# Side-chain swaps in a nanobody against an acyl carrier protein

The target is an acyl carrier protein from Lachnospiraceae: MNNIEMKIRTIIERHMPSPGIEVIIGDDTDLVEDLGFDSISFFSLLLDLEQEFGISFLCFEIESLVFKNIIKMVKDKMQK

The starting binder is a nanobody, numbered sequentially along its chain: DVQLVESGGGLVQPGGSLRLSCAYSGSGYIILSTDWYRQAPGKERELVAGISRDLSIRADSTNYADSVKGRFTISRDSAKNTVYLQMNSLKPEDTAVYYCNAKALGRRGSDDYWGQGTQVTVSS

The two are predicted to dock like this:
């Protein structure tokens, strides 16, 4: 995948509780169950995504914790 | 799955105060919003107050039914995984079963979860 996916992956890795550990993030990776995110880290991630891509999320638009769906959510917001 | 436990209900005189708690338990989820509803006998369940994370202001956003504005306050303690409803200046018409409802995001998406309710009775 492309520059957008790589940026999202980098931002996710920055918010993980185990920084610097090489982790395989796949399409079906769940940020909470697989990567250990909590509410604070998840909402901090969303704020960083907003800043990086110049987008804004509404609470009802947050529909998934799964990596591929987060990518889709960001891409969808960028095309509006 | 998330589980919700309400507490803090009881019998109180008009003009009194109560504080309701809605505690979350379980793992694998993120709480997006929490609402308090109430239902009096013979009436439809109605929204009382809500609290949600609002990224646009980097804080929680709250809303209230007109009938409780100025008397009730909803708040959240993230460290305790608990949402509170502080109810002041209680009136007989506030008598109802109070339910908390949480919208939680998990592996399979978002869903609504309900507590079993706590009775509030305002009577002389």
């Amino acid at each position: 995948m492309n520059n957008i996916e790589m940026k999202i992956r980098t931002i996710i890795e920055r918010h993980m509780p185990s920084p610097g550990i090489e982790v395989i993030i796949g399409d079906d990776t769940d940020l909470v169950e697989d990567l250990g995110f909590d509410s604070i880290s998840f909402f901090s991630l969303l704020l960083d995504l907003e800043q990086e891509f110049g987008i804004s999320f509404l609470c009802f638009e947050i529909e998934s914790l799964v990596f591929k769906n987060i990518i889709k959510m960001v891409k969808d917001k960028m095309q509006k | 799955d998330v589980q919700l436990v309400e507490s803090g209900g009881g019998l109180v005189q008009p003009g009194g105060s109560l504080r309701l708690s809605c505690a979350y338990s379980g793992s694998g989820y993120i709480i997006l919003s929490t609402d308090w509803y109430r239902q009096a006998p013979g009436k439809e369940r109605e929204l009382v107050a809500g609290i949600s994370r609002d990224l646009s202001i980097r804080a929680d956003s709250t809303n209230y039914a007109d009938s409780v504005k100025g008397r009730f306050t909803i708040s959240r303690d993230s460290a305790k995984n608990t949402v509170y409803l502080q109810m002041n200046s209680l009136k007989p018409e506030d008598t109802a079963v109070y339910y908390c409802n949480a919208k939680a995001l998990g592996r399979r998406g978002s869903d609504d979860y309900w507590g079993q309710g706590t009775q509030v009775t305002v009577s002389s």

All structures, and all verdicts on whether a swap strengthens, weakens or maintains binding, come from computation rather than measurement.

## Trial 1: G109A

Swapping G109A in CDR3 is predicted to impair binding. The binder's Gly109 only grazes the target's Glu63, and with alanine there is no reliable binding pose. So light a contact explains little, though the loop may need glycine's flexibility. The starting design remains the running best.

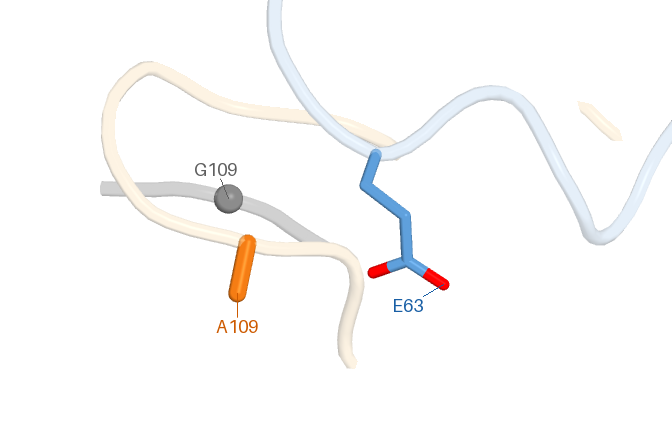
G109A beside the target's Glu63, with the old side chain gray, the new one orange and target residues blue. In every panel, a dashed line is a polar contact in that particular model; the text counts only contacts that most of the models share.

## Trial 2: R107E

With R107E in CDR3, predicted affinity falls. The binder's Arg107 rests against the target's Asp30 and forms salt bridges with Glu33 and Asp34. Glutamate leaves the pose uncertain, probably because it brings negative charge to an acidic patch. Arginine stays.

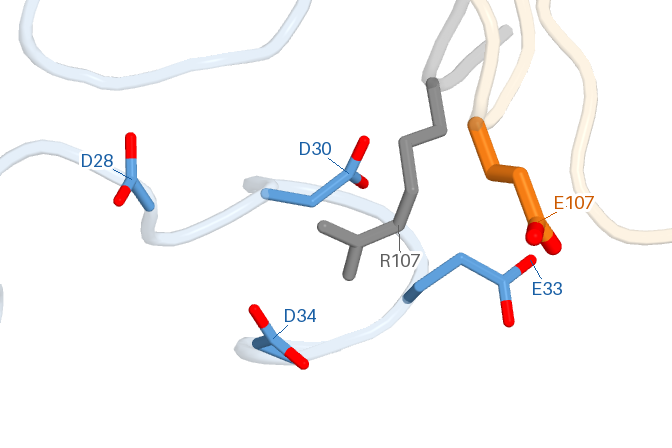
R107E with the target's Asp28, Asp30, Glu33 and Asp34.

## Trial 3: L105V

L105V in CDR3 brings a large predicted loss. The binder's Leu105 lies against the target's Phe42 and the loop running through Ile62, Glu63, Ser64 and Leu65. Valine yields no dependable pose, perhaps because this design cannot make up for its shorter reach. The swap is dropped.

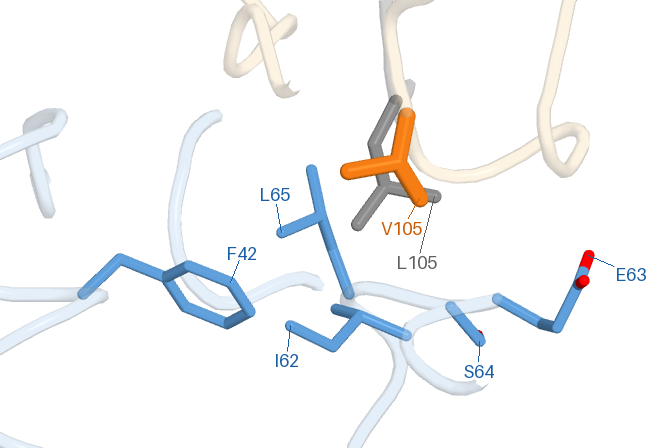
L105V laid onto the earlier pose, with the target's Phe42 and Ile62 through Leu65.

## Trial 4: I30N

Predicted affinity falls sharply with I30N in CDR1. The binder's Ile30 nestles among the target's Val32, Asp38, Ser39, Phe42, Phe43 and Leu65. The variant has no convincing pose, plausibly because burying a polar amide in these largely greasy surroundings is costly. Isoleucine is retained.

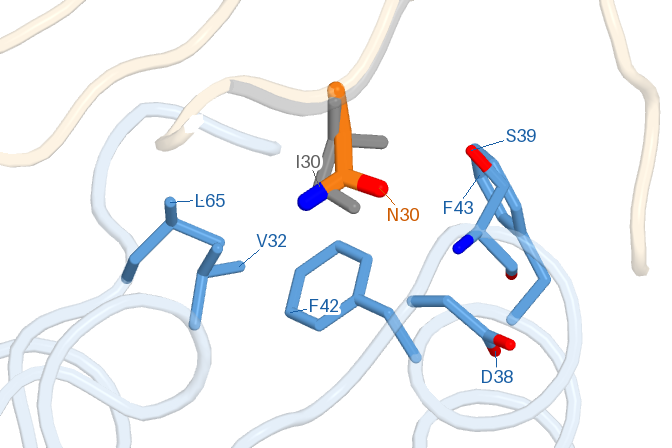
I30N laid onto the earlier pose, with the target's Val32, Asp38, Ser39, Phe42, Phe43 and Leu65.

## Trial 5: L55I

L55I in CDR2 is predicted to improve binding. Leucine touches the target's Leu46, Leu47, Glu50 and Phe57, while isoleucine gives up Phe57 and adds Phe43 and Ile62. The binder's Leu32 also reaches the target's Ile62, and the binder's Ser56 gains a hydrogen bond to Glu50.

Branching closer to the backbone seems to seat this hydrophobic side chain, and its neighbours, more snugly. This variant becomes the running best.

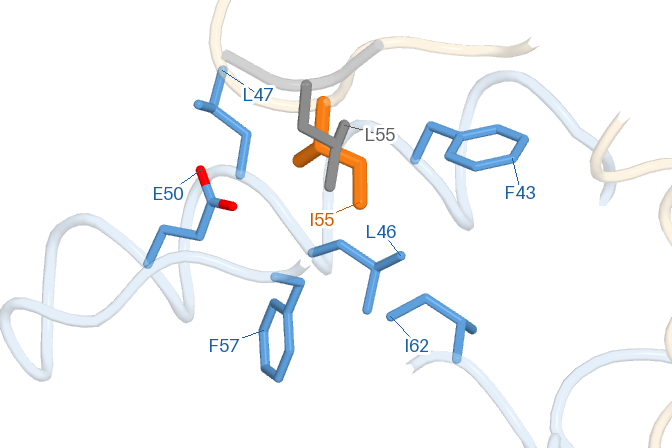
L55I with the target's Phe43, Leu46, Leu47, Glu50, Phe57 and Ile62.

## Trial 6: L32Q

Swapping L32Q in CDR1 gives a steep predicted loss. In the running best, the binder's Leu32 meets the target's Phe43, Cys59 and Ile62. No trustworthy pose emerges with glutamine, whose amide likely finds poor hydrogen-bonding partners on this nonpolar surface. Leucine stays.

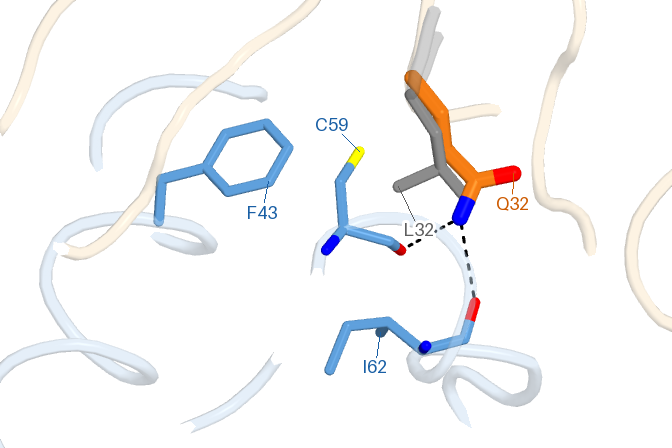
L32Q with the target's Phe43, Cys59 and Ile62.

## Trial 7: R53Y

Predicted affinity falls with R53Y in CDR2. Both arginine and tyrosine lean on the target's Phe43, but nearby contacts suffer: the binder's Leu32 loses Ile62, and its Ile55 and Ser56 both lose Glu50. The broad, rigid ring may nudge these neighbours out of place. The swap is discarded.

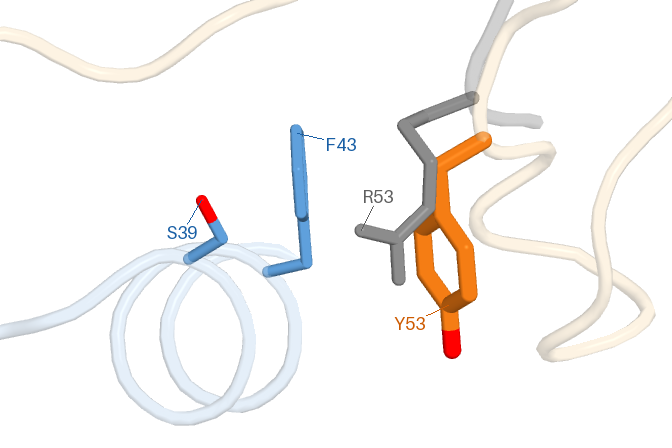
R53Y with the target's Ser39 and Phe43.

## Trial 8: R58G

R58G in CDR2 produces a predicted gain. The binder's Arg58 lies against the target's Leu47, whereas glycine makes no lasting contact. Meanwhile, the binder's Ile55 picks up the target's Phe57.

Removing a long, charged side chain, or freeing the backbone, may let CDR2 settle more comfortably. The running best now carries L55I and R58G.

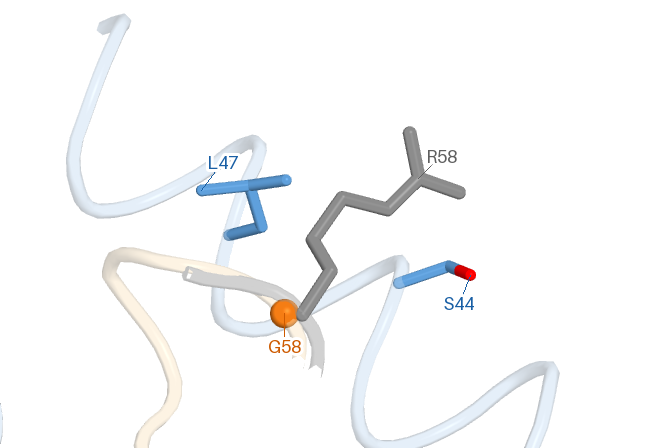
R58G with the target's Ser44 and Leu47.

## Trial 9: L105N

L105N in CDR3 is predicted to impair binding severely. The binder's Leu105 still covers the target's Phe42 and Ile62 through Leu65, and asparagine leaves no credible pose. The two side chains are similar in size, so polarity is the likelier problem. The running best is unchanged.

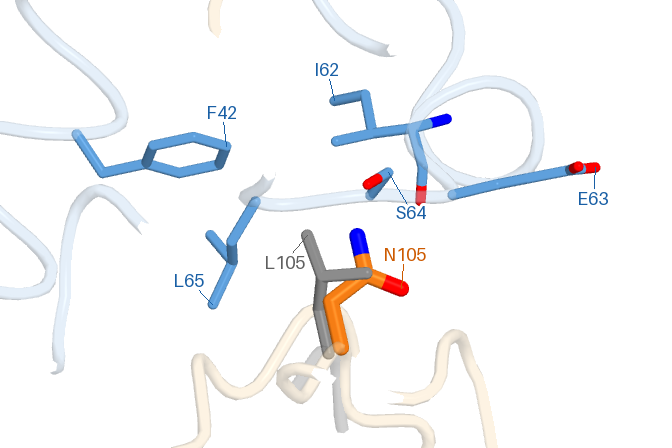
L105N laid onto the earlier pose, with the target's Phe42 and Ile62 through Leu65.

## Trial 10: L105V

When L105V is made on the current running best, predicted affinity rises. Valine keeps the target's Glu63, Ser64 and Leu65 while letting go of Phe42 and Ile62, so the contacts alone do not explain the gain.

The same swap caused a large predicted loss in trial 3. The designs differ by L55I and R58G, which suggests that the reworked CDR2 changes what fits in CDR3, though neither swap can be singled out. Val105 joins the running best.

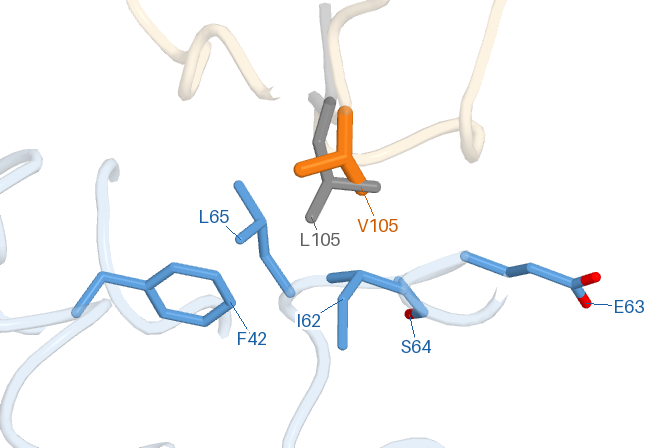
L105V with the target's Phe42 and Ile62 through Leu65.

## Trial 11: R53V

R53V in CDR2 leaves predicted affinity about level. Valine touches the target's Phe43 just as arginine does, so positive charge appears dispensable here. Together with the tyrosine result, this suggests that a compact or flexible side chain fits more easily than a ring. Arg53 stays in the running best.

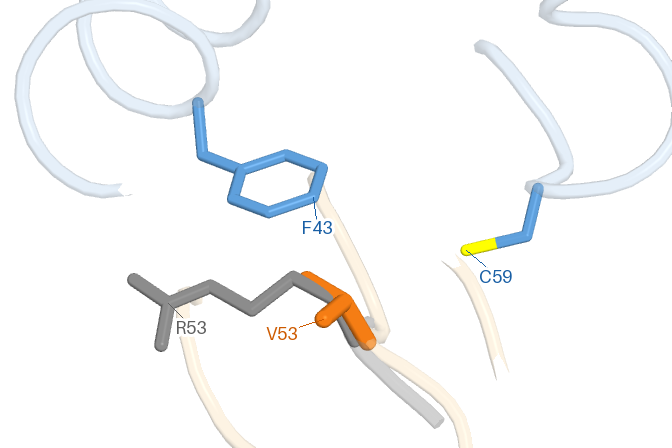
R53V with the target's Phe43 and Cys59.

## Trial 12: K103R

Predicted binding is essentially unchanged by K103R in CDR3. The binder's Lys103 has no persistent partner on the target, while arginine reaches Phe60. The charge is preserved, and the added contact is apparently too peripheral to matter. Lysine is kept.

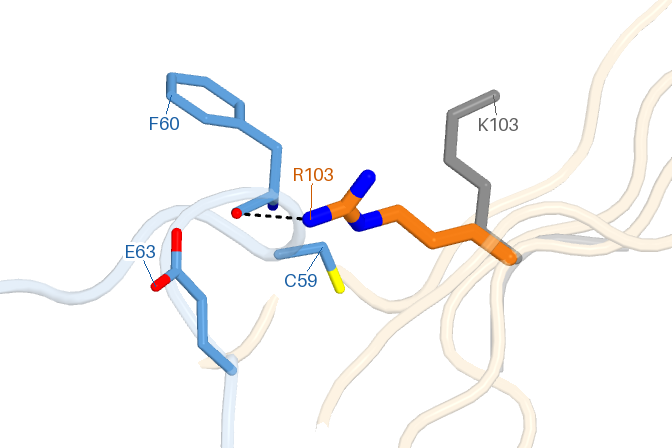
K103R with the target's Cys59, Phe60 and Glu63.

## Trial 13: G106N

A large predicted loss follows G106N in CDR3. The binder's Gly106 only brushes the target's Asp30 and Leu65, yet asparagine leaves the pose unresolved. Between the binder's Val105 and Arg107, both of which engage the target, the loop may lack room for a side chain or need a bend that favors glycine. Glycine stays.

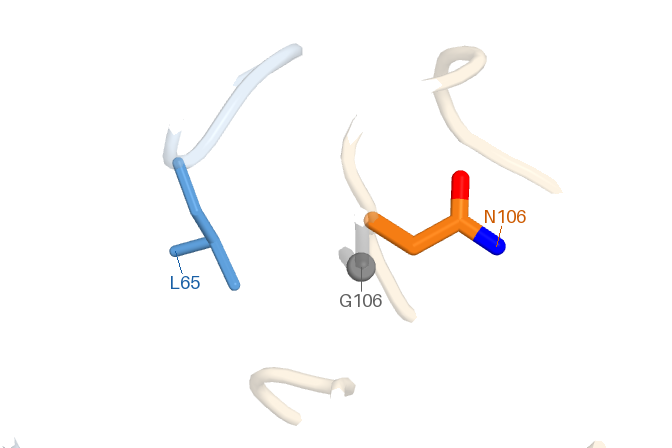
G106N laid onto the earlier pose, beside the target's Leu65.

## Trial 14: V105I

V105I in CDR3 is predicted to impair binding. Isoleucine regains the target's Phe42 and Ile62 and keeps Glu63 and Leu65, but loses Ser64. Over in CDR2, the binder's Ile55 loses the target's Phe43. In this design, extra bulk at position 105 may shift the nanobody at CDR2's expense. Valine remains.

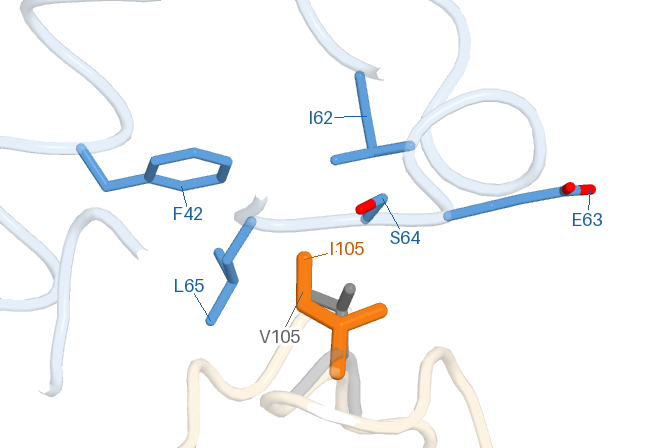
V105I with the target's Phe42 and Ile62 through Leu65.

## Trial 15: L32F

With L32F in CDR1, predicted affinity falls. Phenylalanine meets the target's Phe43, Cys59 and Ile62 as leucine does, but the binder's Ile55 again parts from Phe43. The ring supplies the nonpolar character glutamine lacks, yet probably crowds the surface it shares with Ile55. Leucine is retained.

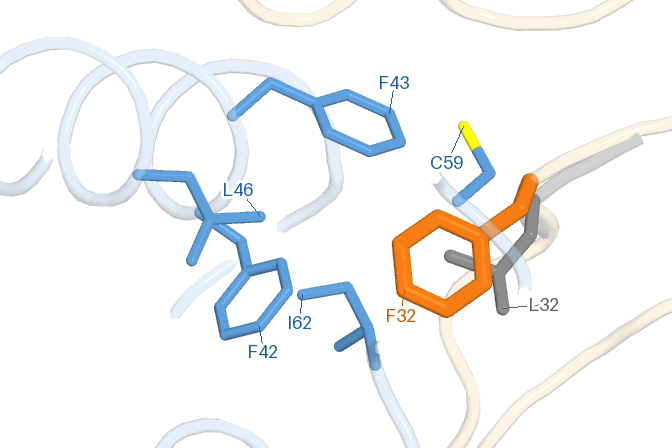
L32F with the target's Phe42, Phe43, Leu46, Cys59 and Ile62.

## Trial 16: S56R

S56R in CDR2 results in a predicted loss. The binder's Ser56 hydrogen-bonds to the target's Glu50. Arginine forms no salt bridge in its place and merely skims the target's Leu47, Glu50 and Ser56, while the binder's Ile55 loses Ile62. A short, well-placed hydroxyl seems to suit this spot better than a long, charged chain. Serine stays.

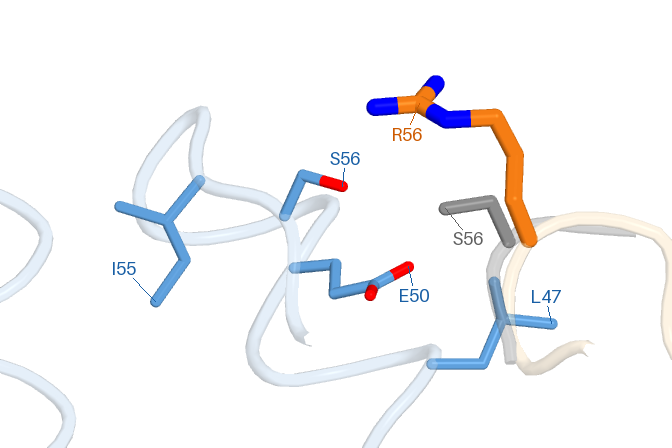
S56R with the target's Leu47, Glu50, Ile55 and Ser56.

## The final design

The best design overall comes from trial 10 and carries L55I, R58G and L105V. Its modelled interface is confident, and its predicted binding is far better than the starting design's.

Its sequence is: DVQLVESGGGLVQPGGSLRLSCAYSGSGYIILSTDWYRQAPGKERELVAGISRDISIGADSTNYADSVKGRFTISRDSAKNTVYLQMNSLKPEDTAVYYCNAKAVGRRGSDDYWGQGTQVTVSS

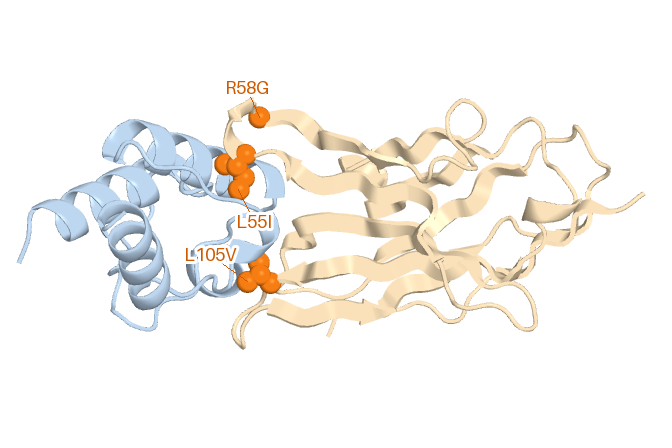
The final complex, with the target pale blue, the binder pale orange and the side chains that differ from the start as orange spheres.

## What this target wants

The predictions favor aliphatic side chains on the hydrophobic surface around the target's Phe43, Ile62 and Leu65. The binder's Ile30, Leu32 and Ile55 converge on Phe43, while its Val105 lies along Glu63, Ser64 and Leu65. Valine is favored there only once CDR2 carries Ile55 and Gly58.

Around this core, the predictions favor a positive Arg107 facing the target's Glu33 and Asp34, and a small hydrogen-bond donor, Ser56, facing Glu50. Glycine is preferred at binder positions 58, 106 and 109. Position 53 accepts arginine or valine, and 103 accepts lysine or arginine.

They argue against polar amides at binder positions 30, 32 and 105, aromatic rings at 32 and 53, arginine at 56 and negative charge at 107. A side chain that touches more of the target can still lower predicted affinity, so each swap is best judged together with its effects on the rest of the interface.